# Mutating an antibody Fv against a 3'-5' exonuclease

Target, a 3'-5' exonuclease from Pseudomonadota: MDVPTLYLVDIECAALPEAGDDGAVCMLAPGLYLVESGLSRSRLYHAWKRRHVPTRLLVAPLREAPKCKGMAPGALTWLCARGYR

Starting Fv: VH: QVQLVQSGAEVKKPGSSVKVSCKASGGSSDFDAAHWVRQAPGQGLEYLGYIRPNFRNINYNEKFKGRVTITADKSTSTAYMELSSLRSEDTAVYYCARYLRSDDDSTDQYWGQGTMVTVSS VL: DVVMTQSPLSLPVTLGQPASISCRSSQSVINSDGVNWMYWFQQRPGQSPRRLIYKASNRASGVPDRFSGSGSGTDFTLKISRVEAEDVGVYYCMQSRHFPFTFGQGTKLEIK

Co-folded model of the target and the binder:
């Protein structure tokens, strides 16, 4: 039983992604996201590359929940609801 | 060669607490998650919760709200599950399952041998 | 909680013949990234559970290729192409899309 990997995603593209209906994507700032995914780093990178056709894309797995200040509203709530401390 | 070894069987009275340990040996101490599952005699599997120490990420099944505590000690590669206010229906084998952290796309899951907890008057 | 319903609950099979176990979830277990958070476990008599299939269709390390998983969303199937004596045990499906994670009731596979 796998637990999703928490990724930090930085992206620049014409139409920035919105938070998903299933709550897997949390916007920290325009173009900066936390993403819970069952895909590997490589598969998530290529899925976002195909989907968004970005001019810049970074996908990195996190080892800890990030500390944040001044991020978009709801980021801490999103983390707490998923059991991050 | 990775092995999960759980603490030994326990006999407990109603109202007491039990703490089960799950130590990883023979491999990396950097496991991603530790899961706790139980199985009452002759019954199916029931999920208790998990901890991901590196993420400070802990989730408990609401069925056990306030009675279950899951912790981990990274220095000893040991995860713990404590169940308080024990009842006779808590009699079960308690299993830990852990994931080995990997940089490739494969994931390996390991199970402990189980710990029988018997709650009787 | 998401209810996982297995069918059949008892599965007597002749050695060398195929076996098929169905699992249905009360809610979809697929995520927006296309991952099915669905697993199959085997528990041989007197042993701990063992993961056979992860994310609906991927065989875990060391699992023989006679085991295969299929399905998406709410309907899933575990198939054993040719049952061997060592396959005796109880098989559980499990979802990890919705917390708490939940198991099916189990399917007891026996040799006729």
């Amino acid at each position: 039983m796998d637990v999703p990997t928490l990724y930090l995603v930085d992206i620049e593209c014409a139409a920035l992604p919105e938070a998903g209906d299933d709550g897997a994507v949390c916007m920290l700032a325009p173009g900066l996201y936390l993403v819970e995914s069952g895909l590997s780093r490589s598969r998530l990178y290529h899925a976002w590359k195909r989907r968004h056709v970005p001019t810049r894309l970074l996908v990195a797995p996190l080892r800890e929940a990030p500390k944040c200040k001044g991020m978009a509203p709801g980021a801490l709530t999103w983390l707490c609801a998923r059991g991050y401390r | 060669q990775v092995q999960l070894v759980q603490s030994g069987a326990e006999v407990k009275k109603p109202g007491s607490s039990v703490k089960v340990s799950c130590k990883a040996s023979g491999g990396s101490s950097d496991f991603d998650a530790a899961h706790w599952v139980r199985q009452a005699p002759g019954q199916g599997l029931e999920y208790l919760g998990y901890i991901r120490p590196n993420f400070r990420n802990i989730n408990y099944n609401e069925k056990f709200k306030g009675r279950v505590t899951i912790t981990a000690d990274k220095s000893t590669s040991t995860a713990y599950m404590e169940l308080s206010s024990l009842r006779s229906e808590d009699t079960a084998v308690y299993y830990c399952a852990r994931y080995l952290r990997s940089d490739d796309d494969s994931t390996d899951q390991y199970w402990g041998q189980g710990t029988m907890v018997t709650v009787s008057s | 909680d998401v209810v996982m319903t297995q069918s059949p609950l008892s599965l007597p099979v002749t050695l060398g013949q195929p076996a098929s176990i169905s699992c249905r979830s009360s809610q979809s277990v697929i995520n927006s990234d296309g991952v099915n958070w669905m697993y199959w476990f085997q528990q041989r008599p007197g042993q701990s559970p063992r993961r056979l299939i992860y994310k609906a269709s991927n065989r875990a390390s060391g699992v023989p290729d006679r085991f295969s998983g299929s399905g998406s969303g709410t309907d899933f199937t575990l198939k054993i192409s040719r049952v061997e004596a060592e396959d005796v045990g109880v098989y559980y499906c499990m979802q990890s899309r919705h917390f708490p994670f939940t198991f099916g009731q189990g399917t007891k596979l026996e040799i006729k």

Antibody residues carry the prefix H: (heavy chain) or L: (light chain), and target residues have none. Numbering is sequential along each chain. All structures and effects on binding described here were computed, not measured.

In the starting model, the target's N-terminus, Met1 to Pro4, lay between the two antibody chains. CDR-H2 met the Leu62–Glu64 loop and the C-terminal stretch Arg82–Arg85, while CDR-L1 met Asp22 and Ser37–Leu39. Each mutant was made from and compared with the best design so far, called the current lead.

## H:Tyr50→Leu/H:Phe55→Ile/H:Arg56→Asp/L:Val35→Thr

H:Tyr50 touched Val3, H:Arg56 lay along Arg85, and L:Val35 covered Gly38 and Leu39. H:Phe55 sat among Leu6, Leu62, Arg63, Glu64 and Tyr84. With all four replaced, predicted affinity fell sharply, and no reliable pose emerged. Lost aromatic packing may have contributed, but no single mutation could be blamed.

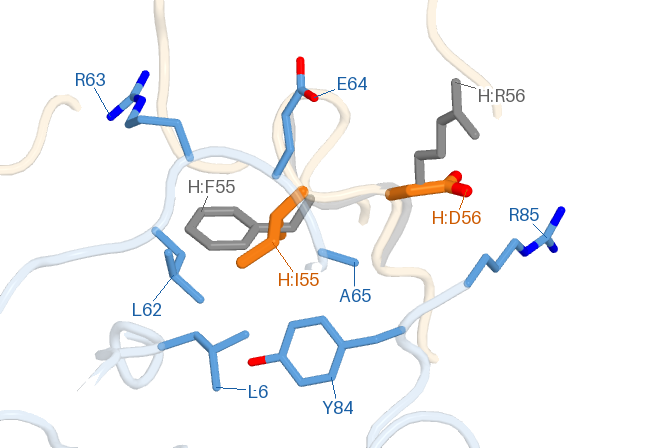
H:Phe55→Ile and H:Arg56→Asp near Leu62, Arg63, Tyr84 and Arg85, with old side chains gray, new ones orange and target residues blue. Only one of the repeated predictions is pictured each time, with dashes for its possible hydrogen bonds; the discussion ignores those that don't recur across predictions.

## H:Phe55→Val/H:Asn57→Trp/H:Ala97→Trp/L:Val35→His

H:Phe55 and L:Val35 changed again, alongside H:Ala97, which grazed Met1, and H:Asn57, which touched Tyr84 and hydrogen-bonded to the backbone of Arg82 and Gly83. The set was predicted to be severely damaging. The complex could not be modelled with confidence, perhaps because three enlarged side chains crowded the interface.

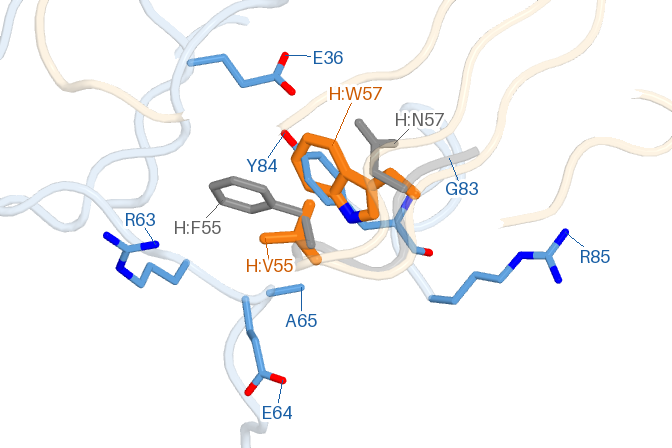
H:Phe55→Val and H:Asn57→Trp, laid onto the earlier design's pose, near Arg63, Gly83 and Tyr84.

## H:Ala97→Phe/L:Ser32→Tyr

H:Ala97 hardly reached Met1, whereas L:Ser32 hydrogen-bonded to Asp22. Aromatic replacements were predicted to be tolerated, though they were not kept. L:Tyr32 rested on Ala24 and L:Phe101 reached Val3, while Met1 lost its packing against H:His35, H:Tyr47 and H:Trp111. Gains and losses may have cancelled.

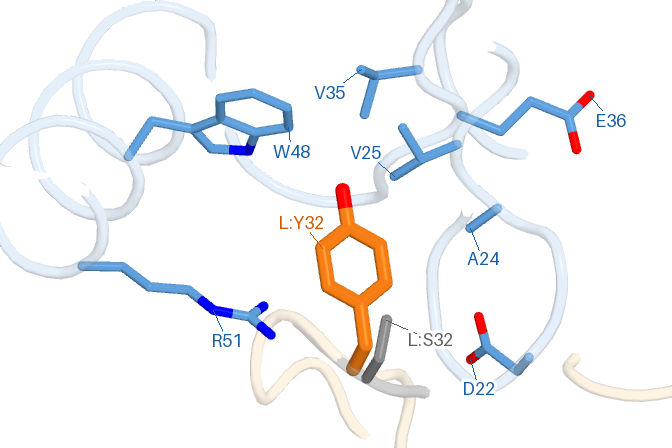
L:Ser32→Tyr near Asp22, Ala24 and Val25.

## H:Arg52→Gly/H:Asn54→Leu/H:Asn59→Asp/L:Val35→Ile

H:Arg52 touched Val3 and hydrogen-bonded to the Pro4 backbone, as H:Asn59 did to that of Arg82. H:Asn54 skirted Arg63 and Glu64, and L:Val35 covered Gly38 and Leu39. These mutations were expected to hurt. The pose became uncertain, and removal of the arginine side chain was one plausible cause.

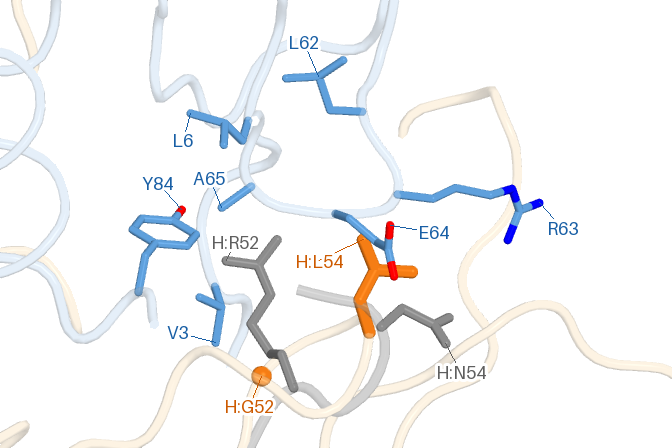
H:Asn54→Leu and H:Arg52→Gly, laid onto the earlier design's pose, near Val3, Arg63 and Glu64.

## H:Asn54→Gln/H:Asn57→Val/L:Asp33→Thr/L:Lys55→Arg

H:Asn54 was peripheral, but H:Asn57 engaged Arg82–Tyr84. L:Asp33 hydrogen-bonded to Ser37, L:Lys55 formed a salt bridge with Asp2, and both bonded to the Gly38 backbone. Predicted affinity fell steeply. No dependable pose was found, possibly because these hydrogen bonds required particular side-chain lengths and polar groups.

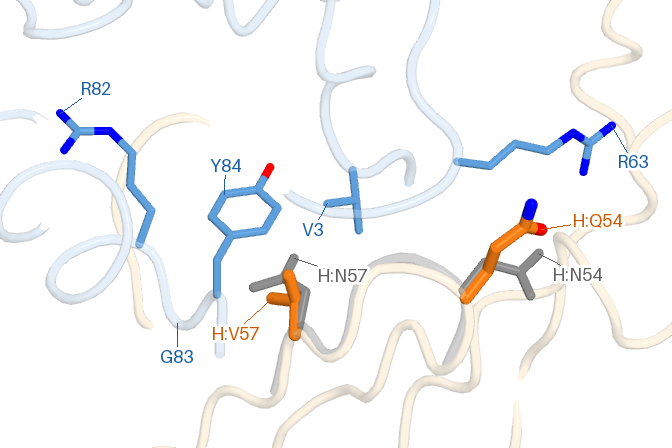
H:Asn57→Val and H:Asn54→Gln, laid onto the earlier design's pose, near Arg63, Arg82, Gly83 and Tyr84.

## H:Phe55→Tyr/H:Asn57→Gln/H:Tyr99→His/L:Tyr54→Arg

H:Phe55 occupied the patch around Leu62 and Tyr84, and H:Asn57 held the Arg82–Gly83 backbone. H:Tyr99 leaned on Asp2, which L:Tyr54 only brushed. The combination was predicted to be advantageous and became the current lead.

H:His99 hydrogen-bonded to the Met1 backbone, and H:Gln57 kept the Arg82 bond while lying against Gly83 and Tyr84. H:Tyr55 retained only Arg63, and L:Arg54 had no stable partner. Elsewhere, H:Arg56 gained a salt bridge with Glu64 and L:Tyr39 another hydrogen bond to Asp2, while H:Asp105 left Ser40. The new polar contacts may have outweighed the lost packing, but the credit could not be assigned to one mutation.

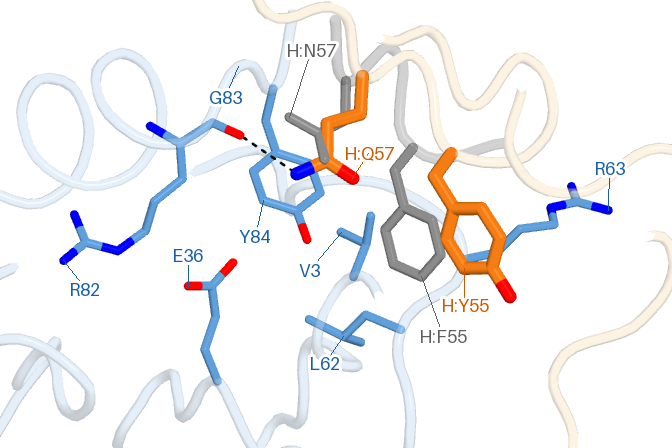
H:Phe55→Tyr and H:Asn57→Gln near Arg63, Arg82, Gly83 and Tyr84.

## H:Tyr55→Asn/H:Ile58→Leu/H:Asn59→His/L:Tyr39→Leu

H:Tyr55 touched Arg63, while H:Ile58 and H:Asn59 bonded to the backbone at Gly83 and Arg82, respectively. L:Tyr39 contacted Met1 and hydrogen-bonded to Asp2. Predicted affinity held steady, and the current lead stayed. H:Asn55 and H:His59 bonded to the backbone at Arg63 and Ala81, and H:Leu58 reached Arg85, perhaps offsetting the hydrogen bonds that L:Leu39 could not make.

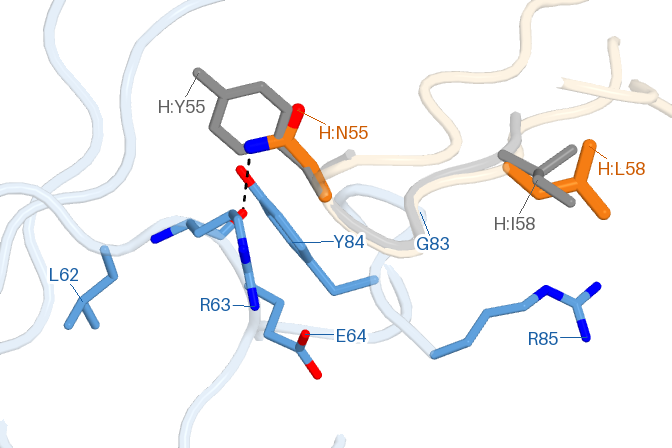
H:Tyr55→Asn and H:Ile58→Leu near Arg63, Gly83 and Arg85.

## H:Tyr55→Asp/L:Ser96→Asp

H:Tyr55 rested against Arg63, and L:Ser96 lay at the fringe of Asp2. Two aspartates were expected to hurt badly. Although the model gave no trustworthy pose, repulsion was a reasonable guess, since the new charges would have lain near Glu64 and Asp2.

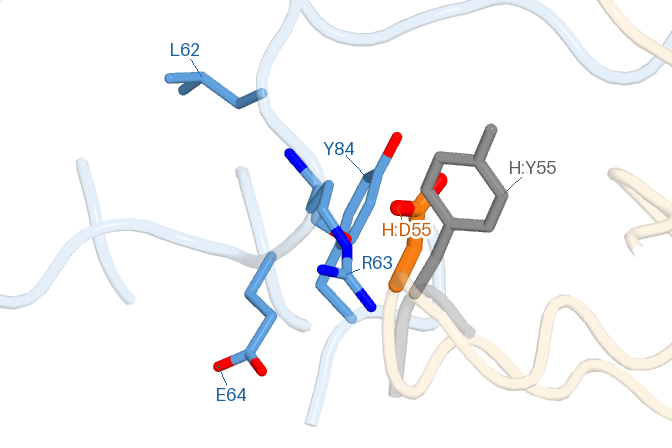
H:Tyr55→Asp near Leu62, Arg63, Glu64 and Tyr84.

## H:Thr107→Tyr

H:Thr107, in CDR-H3, had no consistent contact with the target. Tyrosine was predicted to be tolerated but was not carried forward. Its ring reached Asp2 and L:Phe41 met Met1, while a salt bridge between H:Asp105 and Arg43 disappeared, apparently an even trade.

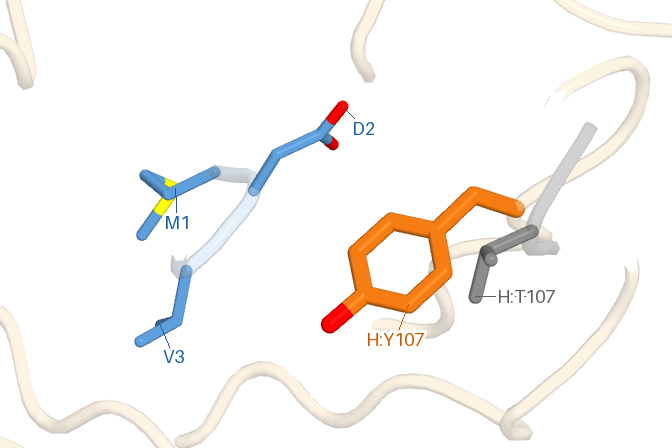
H:Thr107→Tyr near Met1, Asp2 and Val3.

## L:Asp33→Val/L:Trp37→Arg

L:Asp33 hydrogen-bonded to Ser37 and Gly38, and L:Trp37 spanned Asp2, Val3, Pro4 and Gly38. Replacing both caused a large fall in predicted affinity and left the binding mode unresolved. Valine lacks side-chain hydrogen bonds, and a flexible arginine was probably a poor substitute for the broad indole ring, even beside Asp2.

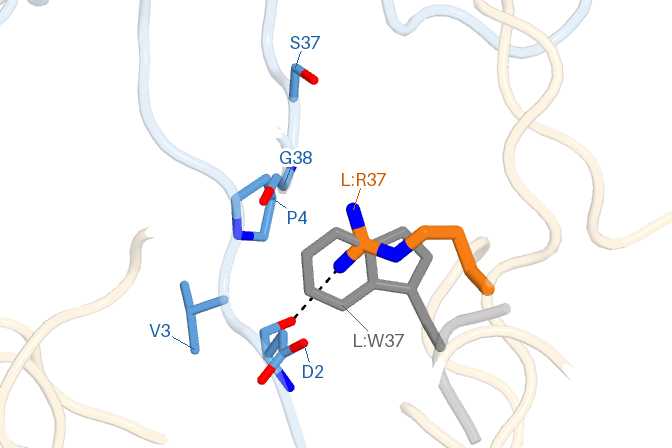
L:Trp37→Arg near Asp2, Val3, Pro4 and Gly38.

## H:Arg52→Leu/L:Arg97→Gln

H:Arg52 engaged Val3 and the Pro4 backbone, and L:Arg97 hydrogen-bonded to the Asp22 backbone. This pair was predicted to be very damaging, and the Fv could not be placed reliably. Losing long, positively charged hydrogen-bond donors at two parts of the site may have been responsible.

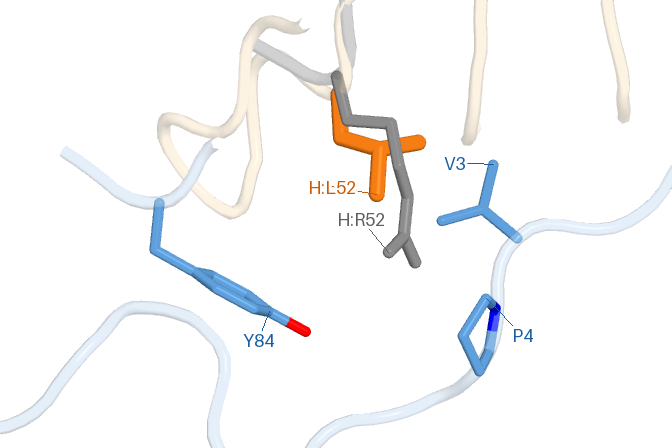
H:Arg52→Leu near Val3, Pro4 and Tyr84.

## H:Gln57→Met/L:Ser96→Ile

H:Gln57 bonded to the Arg82 backbone and lay against Gly83 and Tyr84, while L:Ser96 grazed Asp2. Predicted affinity fell far below that of the current lead, with no convincing pose. Methionine lacks glutamine's amide, and isoleucine may have crowded the charged Asp2, so either could have been the cause.

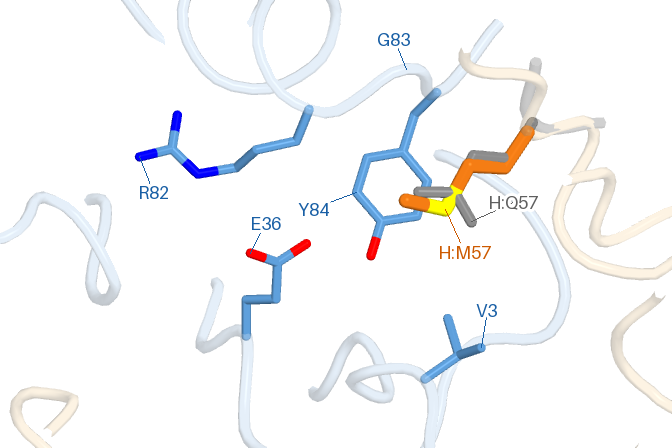
H:Gln57→Met near Arg82, Gly83 and Tyr84.

## L:Asp33→Ser

L:Asp33 touched Leu39 besides bonding to Ser37 and Gly38. On its own, the change to serine was expected to hurt. L:Ser33 made no lasting contact, and its neighbours L:Val35 and L:Trp37 lost Gly38 and Val3, respectively. A short hydroxyl side chain seemed unable to stand in for the carboxylate.

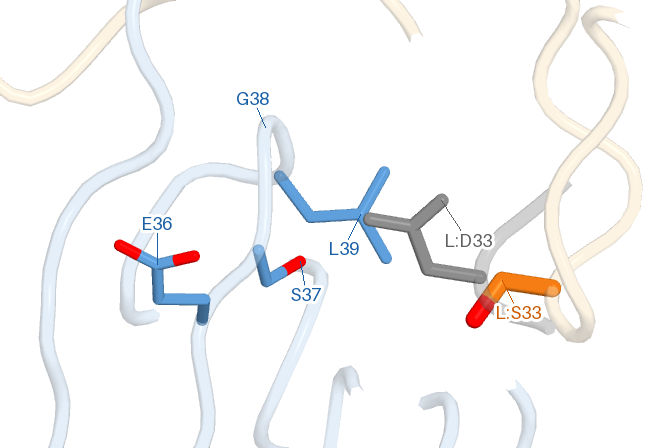
L:Asp33→Ser near Ser37, Gly38 and Leu39.

## L:Asp33→Ile

The same aspartate, beside Ser37–Leu39, was replaced with a hydrophobic residue. Predicted affinity fell. L:Ile33 only skimmed Ser37, Leu39 and the target's Arg51, and L:Val35 again lost Gly38. Together with the serine mutant, this suggested that aspartate's hydrogen bonds helped seat CDR-L1.

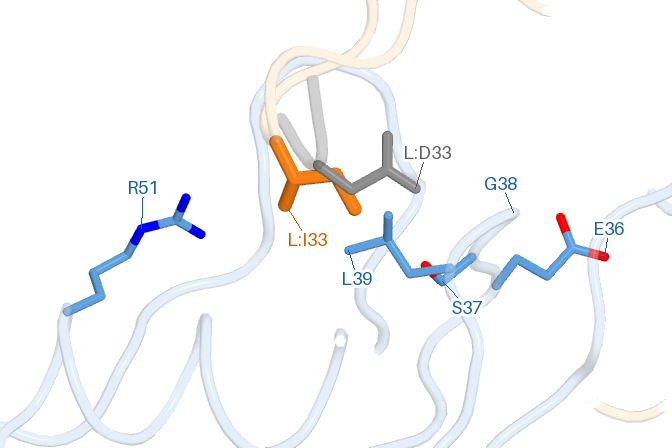
L:Asp33→Ile near the target's Ser37, Gly38, Leu39 and Arg51.

## H:His35→Ala

H:His35 lay against Met1 and hydrogen-bonded to its backbone. Truncation left predicted affinity about the same, and histidine was retained. Alanine scarcely reached Met1, and salt bridges to Glu64 and Arg43 were lost, but H:Tyr55 gained Leu6, Leu62 and Tyr84. The other residues around Met1 may have sufficed to hold it.

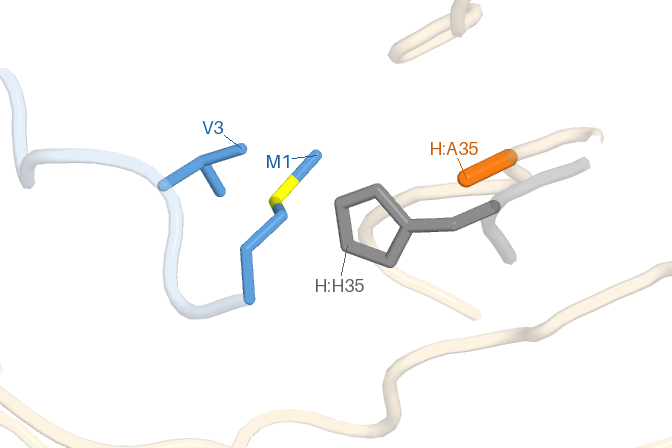
H:His35→Ala near Met1 and Val3.

## H:Asn54→Glu/H:Ile58→His/L:Tyr39→Arg/L:Met94→Tyr

H:Asn54 bordered Arg63 and Glu64, and H:Ile58 shared a backbone hydrogen bond with Gly83. L:Tyr39 bonded to Asp2 and, like L:Met94, touched Met1. The set was predicted to be damaging. Yet H:Glu54 and L:Arg39 formed salt bridges with Arg63 and Asp2, H:His58 bonded to Arg85, and L:Tyr94 still met Met1. The contacts did not explain the result.

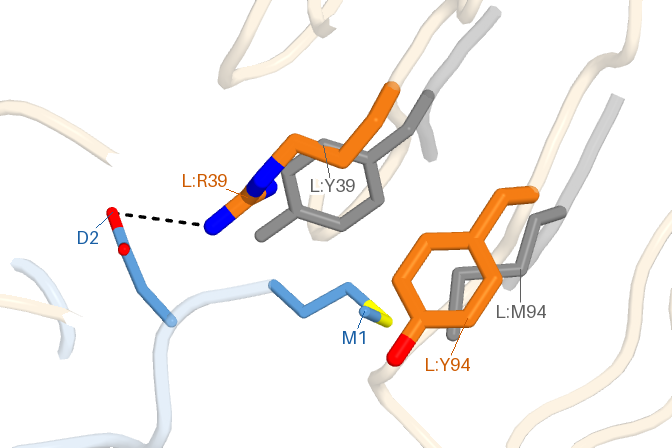
L:Tyr39→Arg and L:Met94→Tyr near Met1 and Asp2.

## H:Tyr55→Leu

In the current lead, H:Tyr55 touched only Arg63. With leucine, predicted affinity rose greatly, and this mutant became the current lead.

H:Leu55 nestled among Leu62, Arg63, Glu64 and Tyr84. Around it, H:Arg52 gained a hydrogen bond to Tyr84, and H:Asn54 a backbone bond with Ala65. H:Arg56 traded its Glu64 salt bridge for contact with Ala65, and H:His99 lost its packing against Met1. A compact hydrophobic side chain probably fitted this patch better than tyrosine and let CDR-H2 settle. Isoleucine and valine branch closer to the backbone, but they had appeared only with other mutations, so their own effects remained unknown.

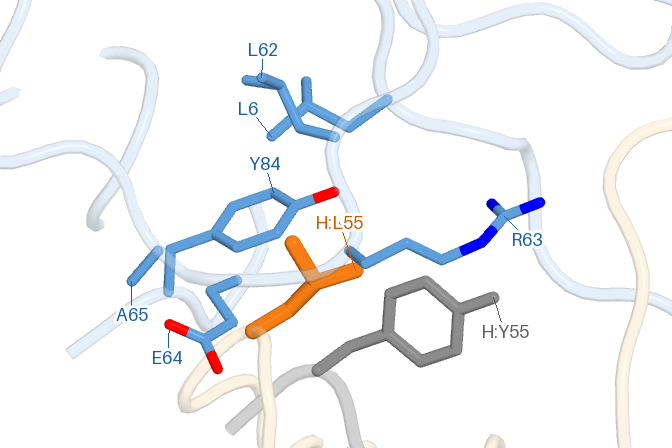
H:Tyr55→Leu near Leu62, Arg63, Glu64, Ala65 and Tyr84.

## L:Asn31→Ser/L:Arg54→Tyr

L:Asn31 brushed Asp22, and L:Arg54 by now formed a salt bridge with Asp2. The pair was expected to help, and both mutations were carried forward. L:Ser31 and L:Tyr54 made only glancing contact with those same residues. In CDR-H3, H:Asp104 gained a salt bridge with Arg41 as H:Asp105 lost one with Arg43. L:Arg54 may have been redundant beside L:Arg51 and L:Lys55, but the contacts gave no clear reason for the gain.

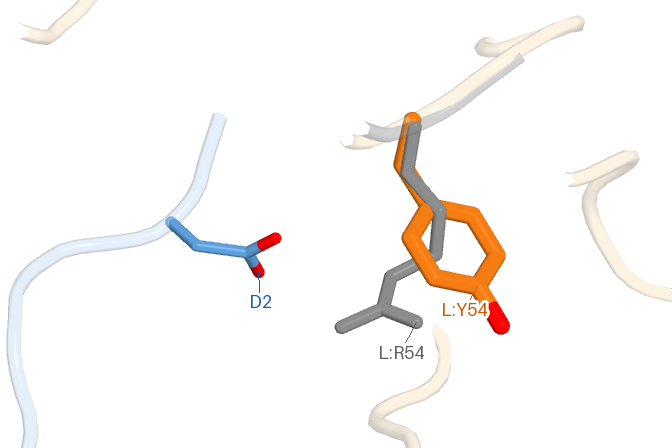
L:Arg54→Tyr near Asp2.

## The resulting design

The best design overall was: VH: QVQLVQSGAEVKKPGSSVKVSCKASGGSSDFDAAHWVRQAPGQGLEYLGYIRPNLRQINYNEKFKGRVTITADKSTSTAYMELSSLRSEDTAVYYCARHLRSDDDSTDQYWGQGTMVTVSS VL: DVVMTQSPLSLPVTLGQPASISCRSSQSVISSDGVNWMYWFQQRPGQSPRRLIYKASNRASGVPDRFSGSGSGTDFTLKISRVEAEDVGVYYCMQSRHFPFTFGQGTKLEIK

It differed from the start by H:Phe55→Leu/H:Asn57→Gln/H:Tyr99→His/L:Asn31→Ser, with L:Tyr54 restored. Its predicted affinity was far higher than that of the starting Fv, and its interface was modelled with confidence.

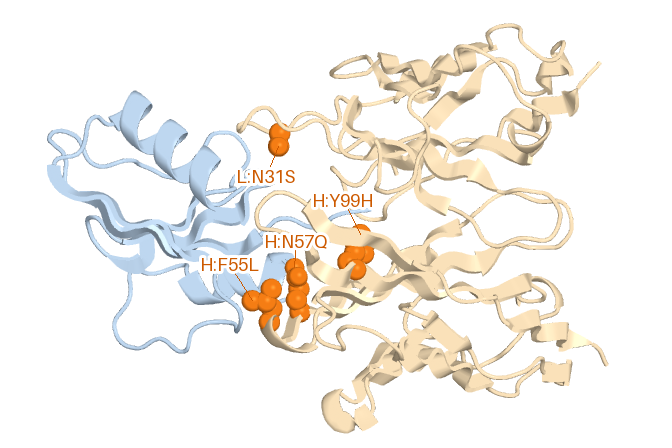
The whole final complex, with the target pale blue, the binder pale orange and side chains that differ from the start as orange spheres.

## What this target wants from a binder

The predictions favored a binder that enclosed the target's N-terminus and held the segments on either side. H:Tyr47, H:Trp111, L:Phe41 and L:Met94 gave Met1 hydrophobic surroundings, while H:His99 bonded to its backbone. Asp2 met the positive charges of L:Arg51 and L:Lys55 and the rings of L:Trp37 and L:Tyr39.

The clearest preferences came from single mutations. Compact, hydrophobic H:Leu55 was strongly favored over tyrosine against Leu62–Glu64 and Tyr84, and hydrogen-bonding L:Asp33 over serine or isoleucine at Ser37 and Gly38. Combined mutations gave less direct support for an amide such as H:Gln57 at the Arg82 backbone, for the broad ring of L:Trp37, and for the long donors H:Arg52 and L:Arg97. H:His35 and H:Thr107 each accepted a very different side chain with little predicted change.

The predictions argued against stripping polar groups from residues that bonded to the target's backbone, although H:His35 was an exception. More tentatively, they argued against an acid in place of H:Leu55, and against an acid or added bulk in place of L:Ser96, beside Asp2. Extra salt bridges alone were no guarantee of higher predicted affinity.